# Mutating a minibinder against a fungal Nudix hydrolase domain-containing protein

Target, a Nudix hydrolase domain-containing protein from fungi: MALSQRSVKALDRLRAYKPPPTQWYNCPLTRRAAVLILLFPDRHGELKVVLTMRSAQLRNYAGQVSLPGGKADKLDESPWDVARREADEEIGLPMDDEKLRGFSVEHLCELPANLAKTELGVRPCVAFLCPNKSSVSSSSADANNNSIEEKLIPRLDPKEVAAVFTAPFHNFLRKGWEGEGPPPVQTDGRPEKWYRGSWVDWHETRWRMHNFYMPRPPPSPSLLRKPSSSTSPSTPGPDALDSLTTFRIWGMTARILIEAARVAYEEEPEFEHNSHFGDEDMIEKLLKMGRLSEIRKQGQILTKEVLREASKM

Starting minibinder: MYLVYIEKVAYLSDLLIGSADSSDSLSDDDKKELKKIIKEAEKYVEENDPDGEVIVVKETEDD

Predicted complex (target, then binder):
Amino acid sequence: MALSQRSVKALDRLRAYKPPPTQWYNCPLTRRAAVLILLFPDRHGELKVVLTMRSAQLRNYAGQVSLPGGKADKLDESPWDVARREADEEIGLPMDDEKLRGFSVEHLCELPANLAKTELGVRPCVAFLCPNKSSVSSSSADANNNSIEEKLIPRLDPKEVAAVFTAPFHNFLRKGWEGEGPPPVQTDGRPEKWYRGSWVDWHETRWRMHNFYMPRPPPSPSLLRKPSSSTSPSTPGPDALDSLTTFRIWGMTARILIEAARVAYEEEPEFEHNSHFGDEDMIEKLLKMGRLSEIRKQGQILTKEVLREASKM
Amino acid sequence: MYLVYIEKVAYLSDLLIGSADSSDSLSDDDKKELKKIIKEAEKYVEENDPDGEVIVVKETEDD
């Protein structure tokens, strides 16, 4: 397995990355969450990322894509502990490298926490899945098909998600599809596009809403399905996931992937975006105001008045 | 265009429920469609992720 020069540099930048001070540990337990950005090399030595399909929504033909992750269970969990425990539960990535047999998960860095609109502090953890022998740099593609994607990704086990799939990591900075296969086909006659962005108004701020529409990956190694028979009483009929020709990576998941790729490749996206990384300053201000309380109430959201008050601090 | 989606606590993901065309003077039909989508999202939260949040935002078209 040989890494491209671009991938070697990207991993080195992630290993050297120093995030700003985090507010994550200042949040109450009920407000702490983490996600895992699990990187690995494809057969050409370029980085790919592991994603999940939580469920499919027939109405918009895009499904519910996310990174492995979830809420903290204990105050003594680090973001890494949370991300790894959740990945074990959701996609069967063991926390113990001995159970991976010949592979390891290297903790590269953590990115600034993102503030979800549900008032969770979401800490992205970046990891690299590699053979126990160190990766080697290489400028040439290897035609032998001994890639991690072919050998290790099929060993993952979708448990609490409908599927596990993979996507090219550098593509989250690009307007055009750079992965394998043709670009996705829109069923309503709209042009095929990997990237579509728009601005949304959220109280008195503007956020860039990013959408990445990838073609449905081929089955194994790039798409692993949870077995459709068995554990869910709601699935005797056709699985809505089987009807998807396009996977949509959007919203908070897309924002986190873009931020990670900006660090790794030291490049700016080809599209408009919010330039800041994460939300640590806003989290700090909200904590000082007494928001982000230990008890989470349904329907509690950041309001225009709360955000305006926080920005004055 | 209005987007109606759920930011889910349980899965740390965004689930699009629907979208409705917007205009400067929302017609009664446009308001009905938006209300229908919001009610669908509220039902989803109640049944599947009661800690989730229904988010309604106005999207401006951009290149």

None of these binders has been made or assayed, so every structure and binding effect below is a computed prediction.

## Mutant 1: Tyr11Asp

Tyr11Asp probably leaves the binder holding the target more tightly, as modelled against the starting design. In this binder loop, Tyr11 rests against target Arg54 and hydrogen-bonds to it through the backbone, and Asp11 does both too. A negative side chain plausibly suits an arginine neighbour, although no salt bridge appears. Elsewhere, binder Tyr5 gains target Met209, and binder Ile17 and Glu40 reach target Tyr61, while binder Leu12 loses target Val35. This mutant becomes the incumbent, the best design so far and the base for further mutations.

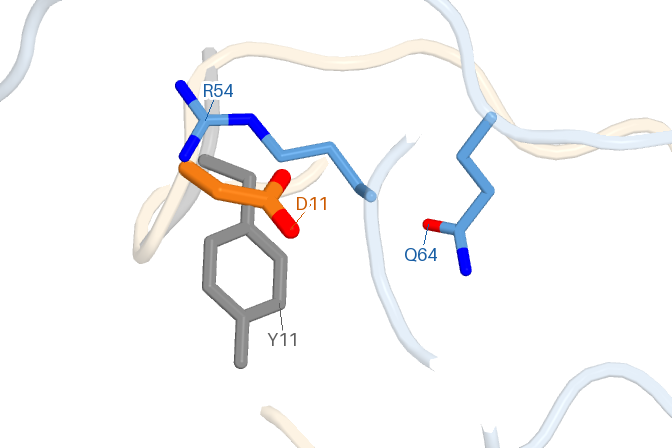
Tyr11Asp beside target Arg54 and Gln64, with the old side chain in gray, the new one in orange and target residues in blue. In every panel, a dashed line is a polar contact in that particular model; the text follows the consensus of the predictions, so the two can differ.

## Mutant 2: Glu53Ile

Following Glu53Ile, the complex shows severely impaired predicted binding. Glu53, on the binder's third strand, lies against target Thr118. With isoleucine there, no reliable binding arrangement emerges, so there are no new contacts to inspect. My inference is that this spot prefers a flexible, charged side chain to a branched hydrocarbon. The incumbent keeps Glu53.

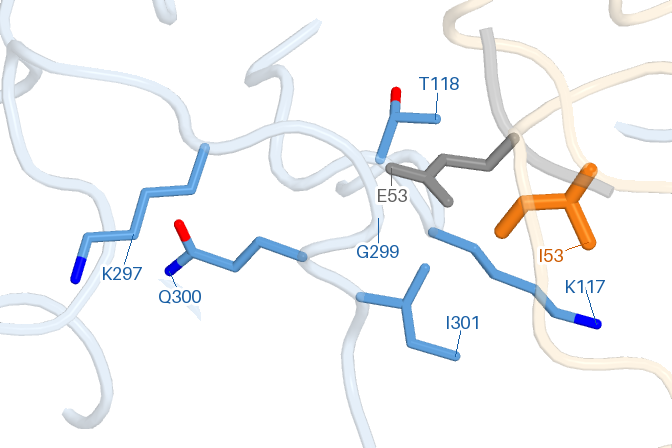
Glu53Ile with target Lys117, Thr118, Gly299, Gln300 and Ile301.

## Mutant 3: Ser13His/Asp51Trp

Against the incumbent, Ser13His/Asp51Trp is predicted to lose on binding by a wide margin. Ser13, on the binder's second strand, hydrogen-bonds to target Gln64, and binder loop residue Asp51 sits against target Arg296. The mutant cannot be placed on the target with any certainty. Both mutations put a ring where a small polar group was, so crowding is plausible, but either could be responsible. Neither is kept.

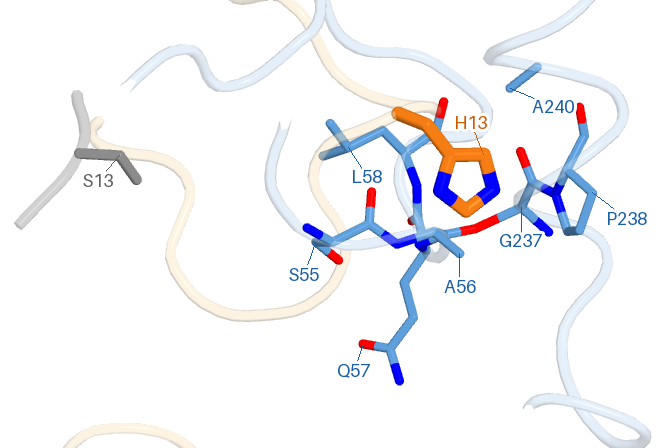
Ser13His overlaid on the earlier design's pose, near target Ser55, Ala56, Gln57 and Leu58.

## Mutant 4: Glu59Trp/Asp62Ser

For Glu59Trp/Asp62Ser, the prediction is essentially no change in binding from the incumbent. On the binder's third strand, Glu59 hydrogen-bonds to target Ser198. Trp59 gives that up and spreads over target Gly197, Ser198 and Met209. In the binder's tail, Asp62 has a salt bridge to target Arg208 but also sits near the like-charged target Glu272. Ser62 has neither, and hydrogen-bonds to Arg208 and the Gly197 backbone instead. The gains and losses may simply cancel, and the incumbent stays.

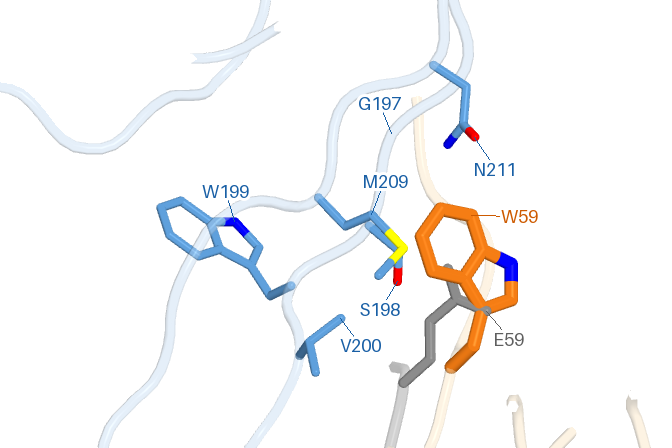
Glu59Trp with target Gly197, Ser198, Trp199, Val200 and Met209.

## Mutant 5: Glu7Leu/Val9Gln

The binder receives Glu7Leu/Val9Gln, and the expected result is a steep decline in binding. Glu7, on the binder's first strand, lies along target Ala116, Lys117 and Thr118 and hydrogen-bonds to the backbone of the last two. Binder Val9, in the following loop, touches target Lys71, Thr118 and Leu120. The mutant has no dependable docked structure. A leucine side chain cannot accept hydrogen bonds, which makes it a natural suspect, but Gln9 may contribute too. Both are dropped.

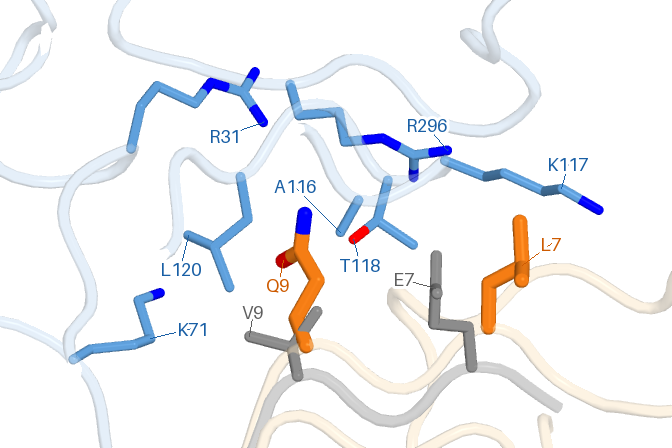
Glu7Leu/Val9Gln among target Lys71, Ala116, Lys117, Thr118 and Leu120.

## Mutant 6: Asp11Phe/Glu59Gln

Asp11Phe/Glu59Gln probably leaves the binder attached far less tightly, according to the prediction. Locally, little moves. Binder Phe11 keeps the backbone hydrogen bond and contact with target Arg54, and binder Gln59 still hydrogen-bonds to target Ser198, though it no longer nestles against it. Binder Glu40 and Tyr44 lose their packing with target Tyr61.

These shifts hardly explain so large an effect. Each mutation removes a negative charge, and an aromatic at 11 faring poorly would agree with mutant 1, but the pair is not separated. The incumbent stands.

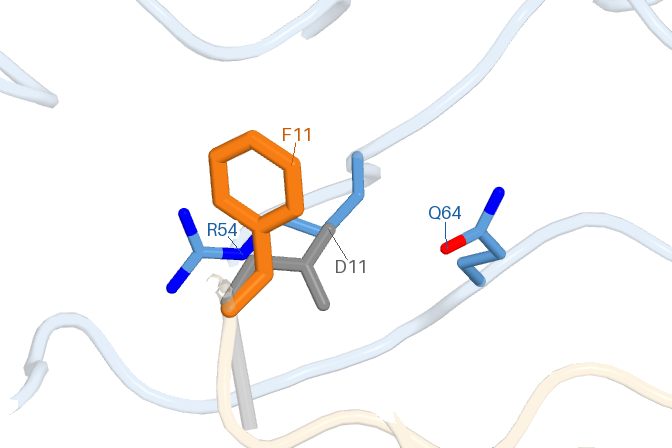
Asp11Phe next to target Arg54 and Gln64.

## Mutant 7: Lys8Leu/Val9Ala

Following Lys8Leu/Val9Ala, the complex shows improved predicted binding. Both positions actually lose contact. Lys8, on the binder's first strand, hydrogen-bonds to target Gln64, whereas Leu8 only grazes Gln64 and Thr118. Binder Ala9 keeps target Thr118 but lets go of Lys71 and Leu120.

The gains lie elsewhere: binder Asp51 forms a salt bridge with target Lys71, binder Glu40 forms one with target Arg59, and the backbone of binder Leu16 hydrogen-bonds to target Asn60. Perhaps the smaller residue at 9 frees Lys71, or shedding a positive charge helps near these basic residues. Both mutations go into the new incumbent.

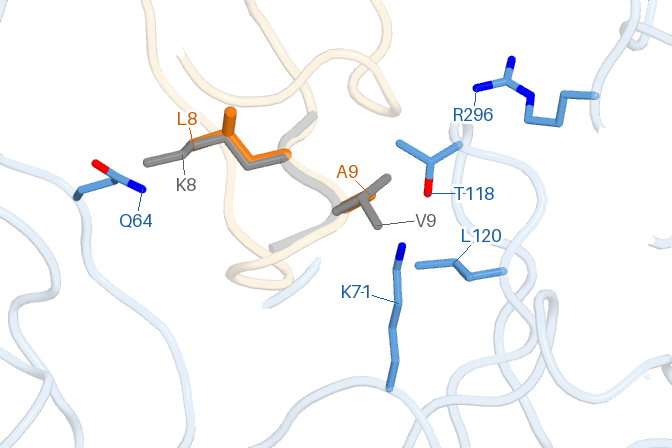
Lys8Leu/Val9Ala with target Gln64, Lys71, Thr118 and Leu120.

## Mutant 8: Ala9Lys

Against the incumbent, Ala9Lys is expected to lose on binding. Where binder Ala9 touches only target Thr118, Lys9 also reaches Lys71 and Leu120. However, it brings a positive charge close to target Arg31, and the salt bridge from binder Asp51 to Lys71 disappears. Repulsion and the lost ion pair seem to outweigh the extra packing, so Ala9 stays.

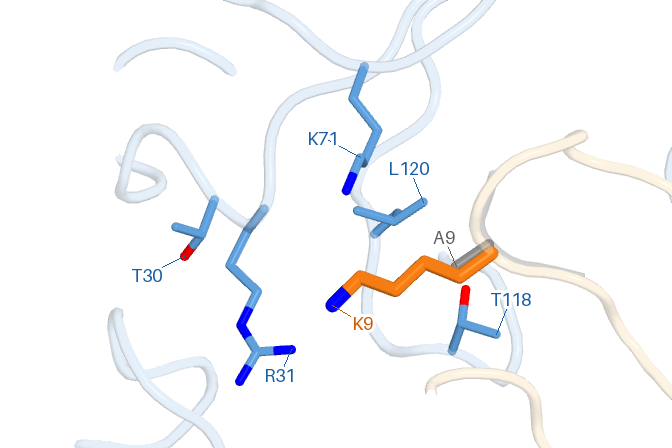
Ala9Lys near target Arg31, Lys71, Thr118 and Leu120.

## Mutant 9: Tyr5Gly

For Tyr5Gly, computed binding shows a major regression from the incumbent. Tyr5 extends from the binder's first strand onto target Met209 and Trp250, while glycine scarcely reaches Trp250. Binder Asp51 also loses target Lys71, and binder Glu53 loses target Thr118. The ring presumably covers a hydrophobic patch that glycine leaves bare, and glycine's flexibility may loosen the strand as well. Tyr5 is retained.

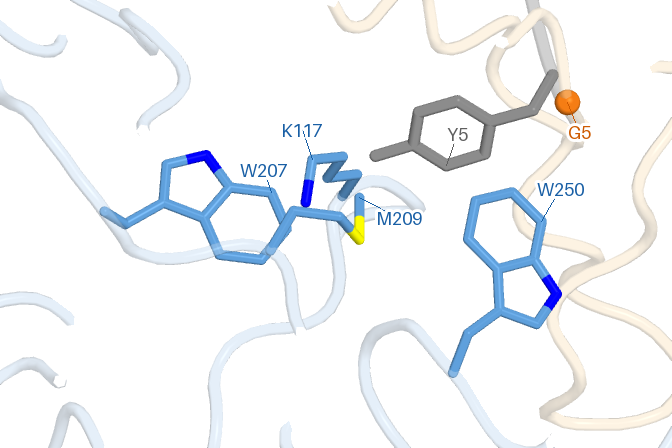
Tyr5Gly with target Lys117, Trp207, Met209 and Trp250.

## Mutant 10: Leu8Met/Ser19Thr

Leu8Met/Ser19Thr is introduced, and the predicted outcome for binding is an improvement. Binder Met8 only brushes target Gln64 and Thr118, just as leucine does. Position 19, on the binder's second strand, has no lasting target contact as either serine or threonine. Binder Ser13 now fits against Gln64, while binder Leu16 loses its hydrogen bond to target Asn60.

The contacts do not really explain the gain. Threonine generally favors strands, so an effect on the binder's own fold is conceivable. The pair is carried forward as the incumbent.

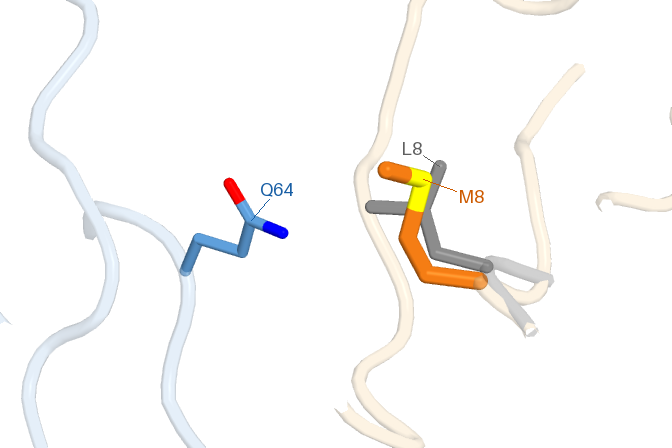
Leu8Met beside target Gln64.

## Mutant 11: Leu26Ile/Asp51Ser

Leu26Ile/Asp51Ser probably leaves the binder with a much weaker modelled hold on the target. Binder loop position 26 makes no consistent target contact before or after. Binder Asp51 has the salt bridge to target Lys71, whereas Ser51 merely skims target Arg296. The whole binder shifts, separating its Leu12 from target Val122 and its Leu15 from target Gln64. Losing the ion pair is the more visible explanation, though Ile26 could disturb the fold. Neither mutation is adopted.

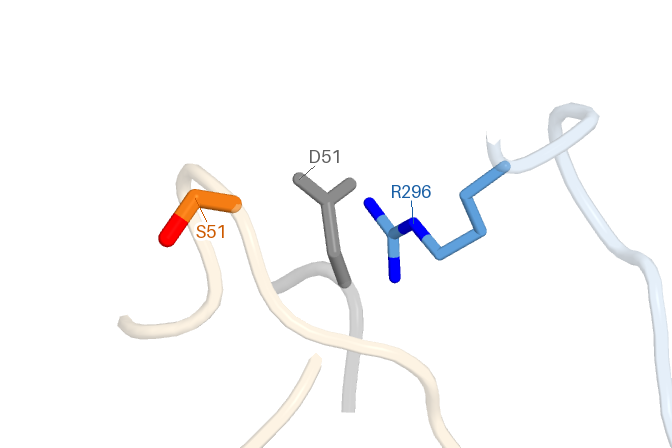
Asp51Ser near target Arg296, with the old binder overlaid on the new pose.

## Mutant 12: Glu7Tyr/Ser13Gln

Following Glu7Tyr/Ser13Gln, predicted binding is badly impaired. In the incumbent, binder Glu7 fits against target Ala116, Lys117, Thr118 and Met252 and hydrogen-bonds to the Lys117 backbone. Binder Ser13 both touches and hydrogen-bonds to target Gln64. With the bulkier pair, no trustworthy complex is found. This echoes mutants 3 and 5 and suggests closely fitted sites, although neither position has been mutated alone. The incumbent holds.

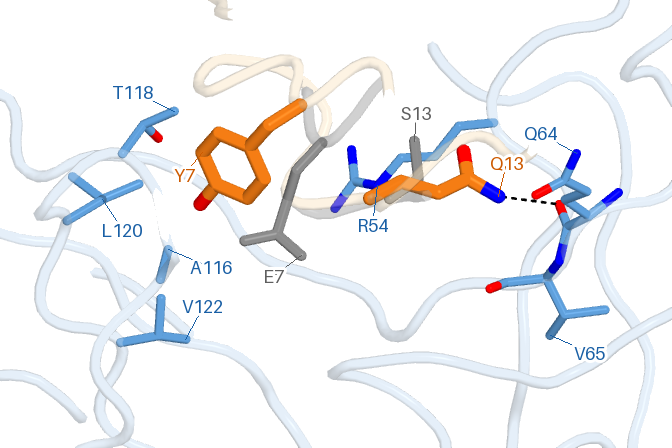
Glu7Tyr/Ser13Gln with target Arg54, Gln64, Ala116, Thr118 and Leu120.

## Mutant 13: Tyr5Val/Glu53Ala

Against the incumbent, Tyr5Val/Glu53Ala loses heavily on predicted binding. Binder Tyr5 covers target Met209 and Trp250, and binder Glu53 now lies against target Lys117 and Thr118 while forming a salt bridge with Arg296. With both shortened, the binder's placement becomes uncertain. Each position has already proved sensitive alone, so the missing ring and the missing charge may both matter. The pair is discarded.

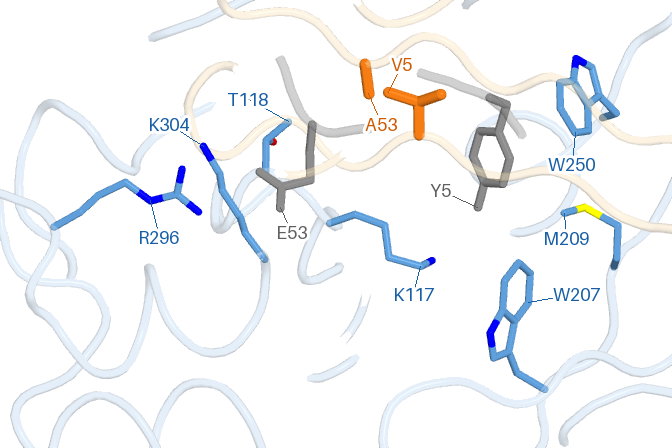
Tyr5Val/Glu53Ala overlaid on the earlier design's pose, with target Lys117, Thr118, Met209, Trp250 and Arg296.

## Mutant 14: Gly52Gln

For Gly52Gln, the prediction is a large step back in binding from the incumbent. Binder Gly52, in the loop before the third strand, only just meets target Thr118, and glutamine finds no stable partner. Both neighbours suffer: binder Asp51 loses its salt bridge to target Lys71, and binder Glu53 comes off Thr118. Binder Glu7 also loses target Met252. Glycine can take backbone angles that other residues resist, so it likely shapes the turn that positions the flanking acids. It stays.

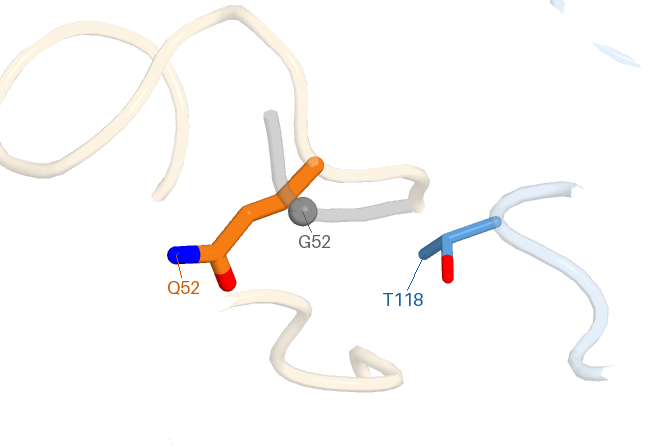
Gly52Gln beside target Thr118.

## Mutant 15: Glu61Leu

Glu61Leu is made in the binder's tail, and the computed outcome for binding is no real change. Glu61 has no persistent target contact, and leucine only lightly meets target Arg196, Gly197 and Ser198. Binder Asp62 gains a backbone hydrogen bond with Gly197, while binder Glu7 loses target Met252. The position seems too peripheral for a hydrophobic side chain to add much, and the incumbent is unchanged.

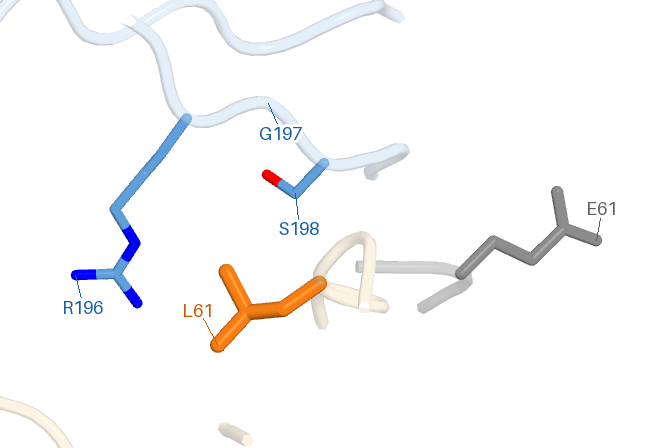
Glu61Leu near target Arg196, Gly197 and Ser198, with the old binder overlaid on the new pose.

## Mutant 16: Tyr5Val/Asp14Leu

Tyr5Val/Asp14Leu probably leaves the binder far less tightly bound, going by the prediction. Binder Val5 still touches target Trp250 but no longer Met209. Asp14, on the binder's second strand, rests on Trp250 and hydrogen-bonds both to it, through its own backbone, and to the target Met252 backbone. Leu14 contacts Met209 and Trp250 but makes neither bond. Binder Ser13 also loses its bond to target Gln64, and binder Ile55 leaves target Trp202. Leucine's packing apparently cannot replace the tyrosine ring and the polar anchoring together. Neither mutation is kept.

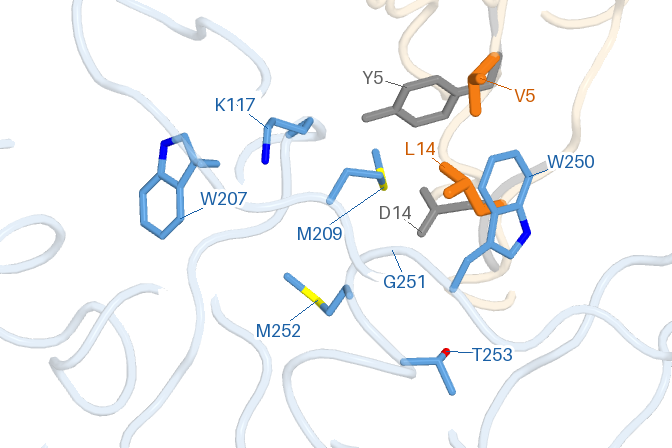
Tyr5Val/Asp14Leu with target Met209, Trp250, Gly251 and Met252.

## The best design and what the target wants

The best design is mutant 10, which differs from the start by Leu8Met following Lys8Leu, plus Val9Ala, Tyr11Asp and Ser19Thr. It is predicted to bind far better than the starting design, with a confidently modelled interface.

Final sequence: MYLVYIEMAADLSDLLIGTADSSDSLSDDDKKELKKIIKEAEKYVEENDPDGEVIVVKETEDD

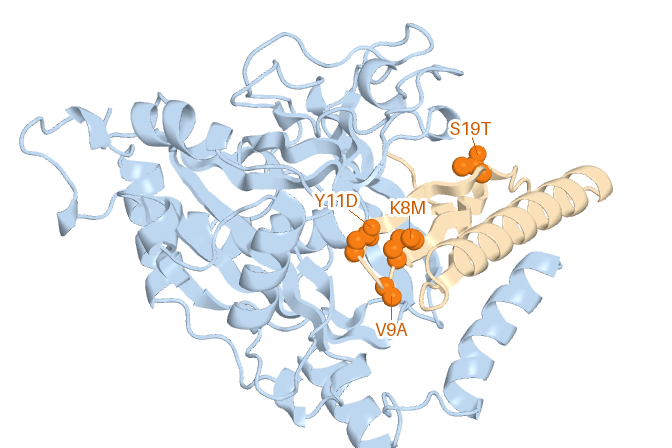
The final complex, with the target in pale blue, the binder in pale orange and side chains that differ from the start as orange spheres.

The predictions favor a large aromatic at binder position 5, over target Met209 and Trp250. Other hydrophobic contacts persist but were never varied: binder Leu12 against target Ala33, Val35, Gly70 and Val122, binder Leu16 on target Trp250, and binder Ile55 and Val57 on target Trp202.

They also favor acids facing the target's basic residues: binder Asp11 by Arg54, Asp51 with Lys71, and Glu53 with Arg296, with glycine between the last two. Binder Glu7 and Asp14 hydrogen-bond to target backbone, and the small binder Ser13 to target Gln64. These three look worth keeping, though the evidence comes only from double mutants. Small, neutral alanine at 9 with methionine at 8 is the best combination seen there, while the binder's tail appears more tolerant.

The changes to avoid, on these predictions, are a positive charge at binder position 9 near target Arg31, a shrunken side chain at 5, loss of Gly52, and bulky or hydrophobic replacements for the polar anchors.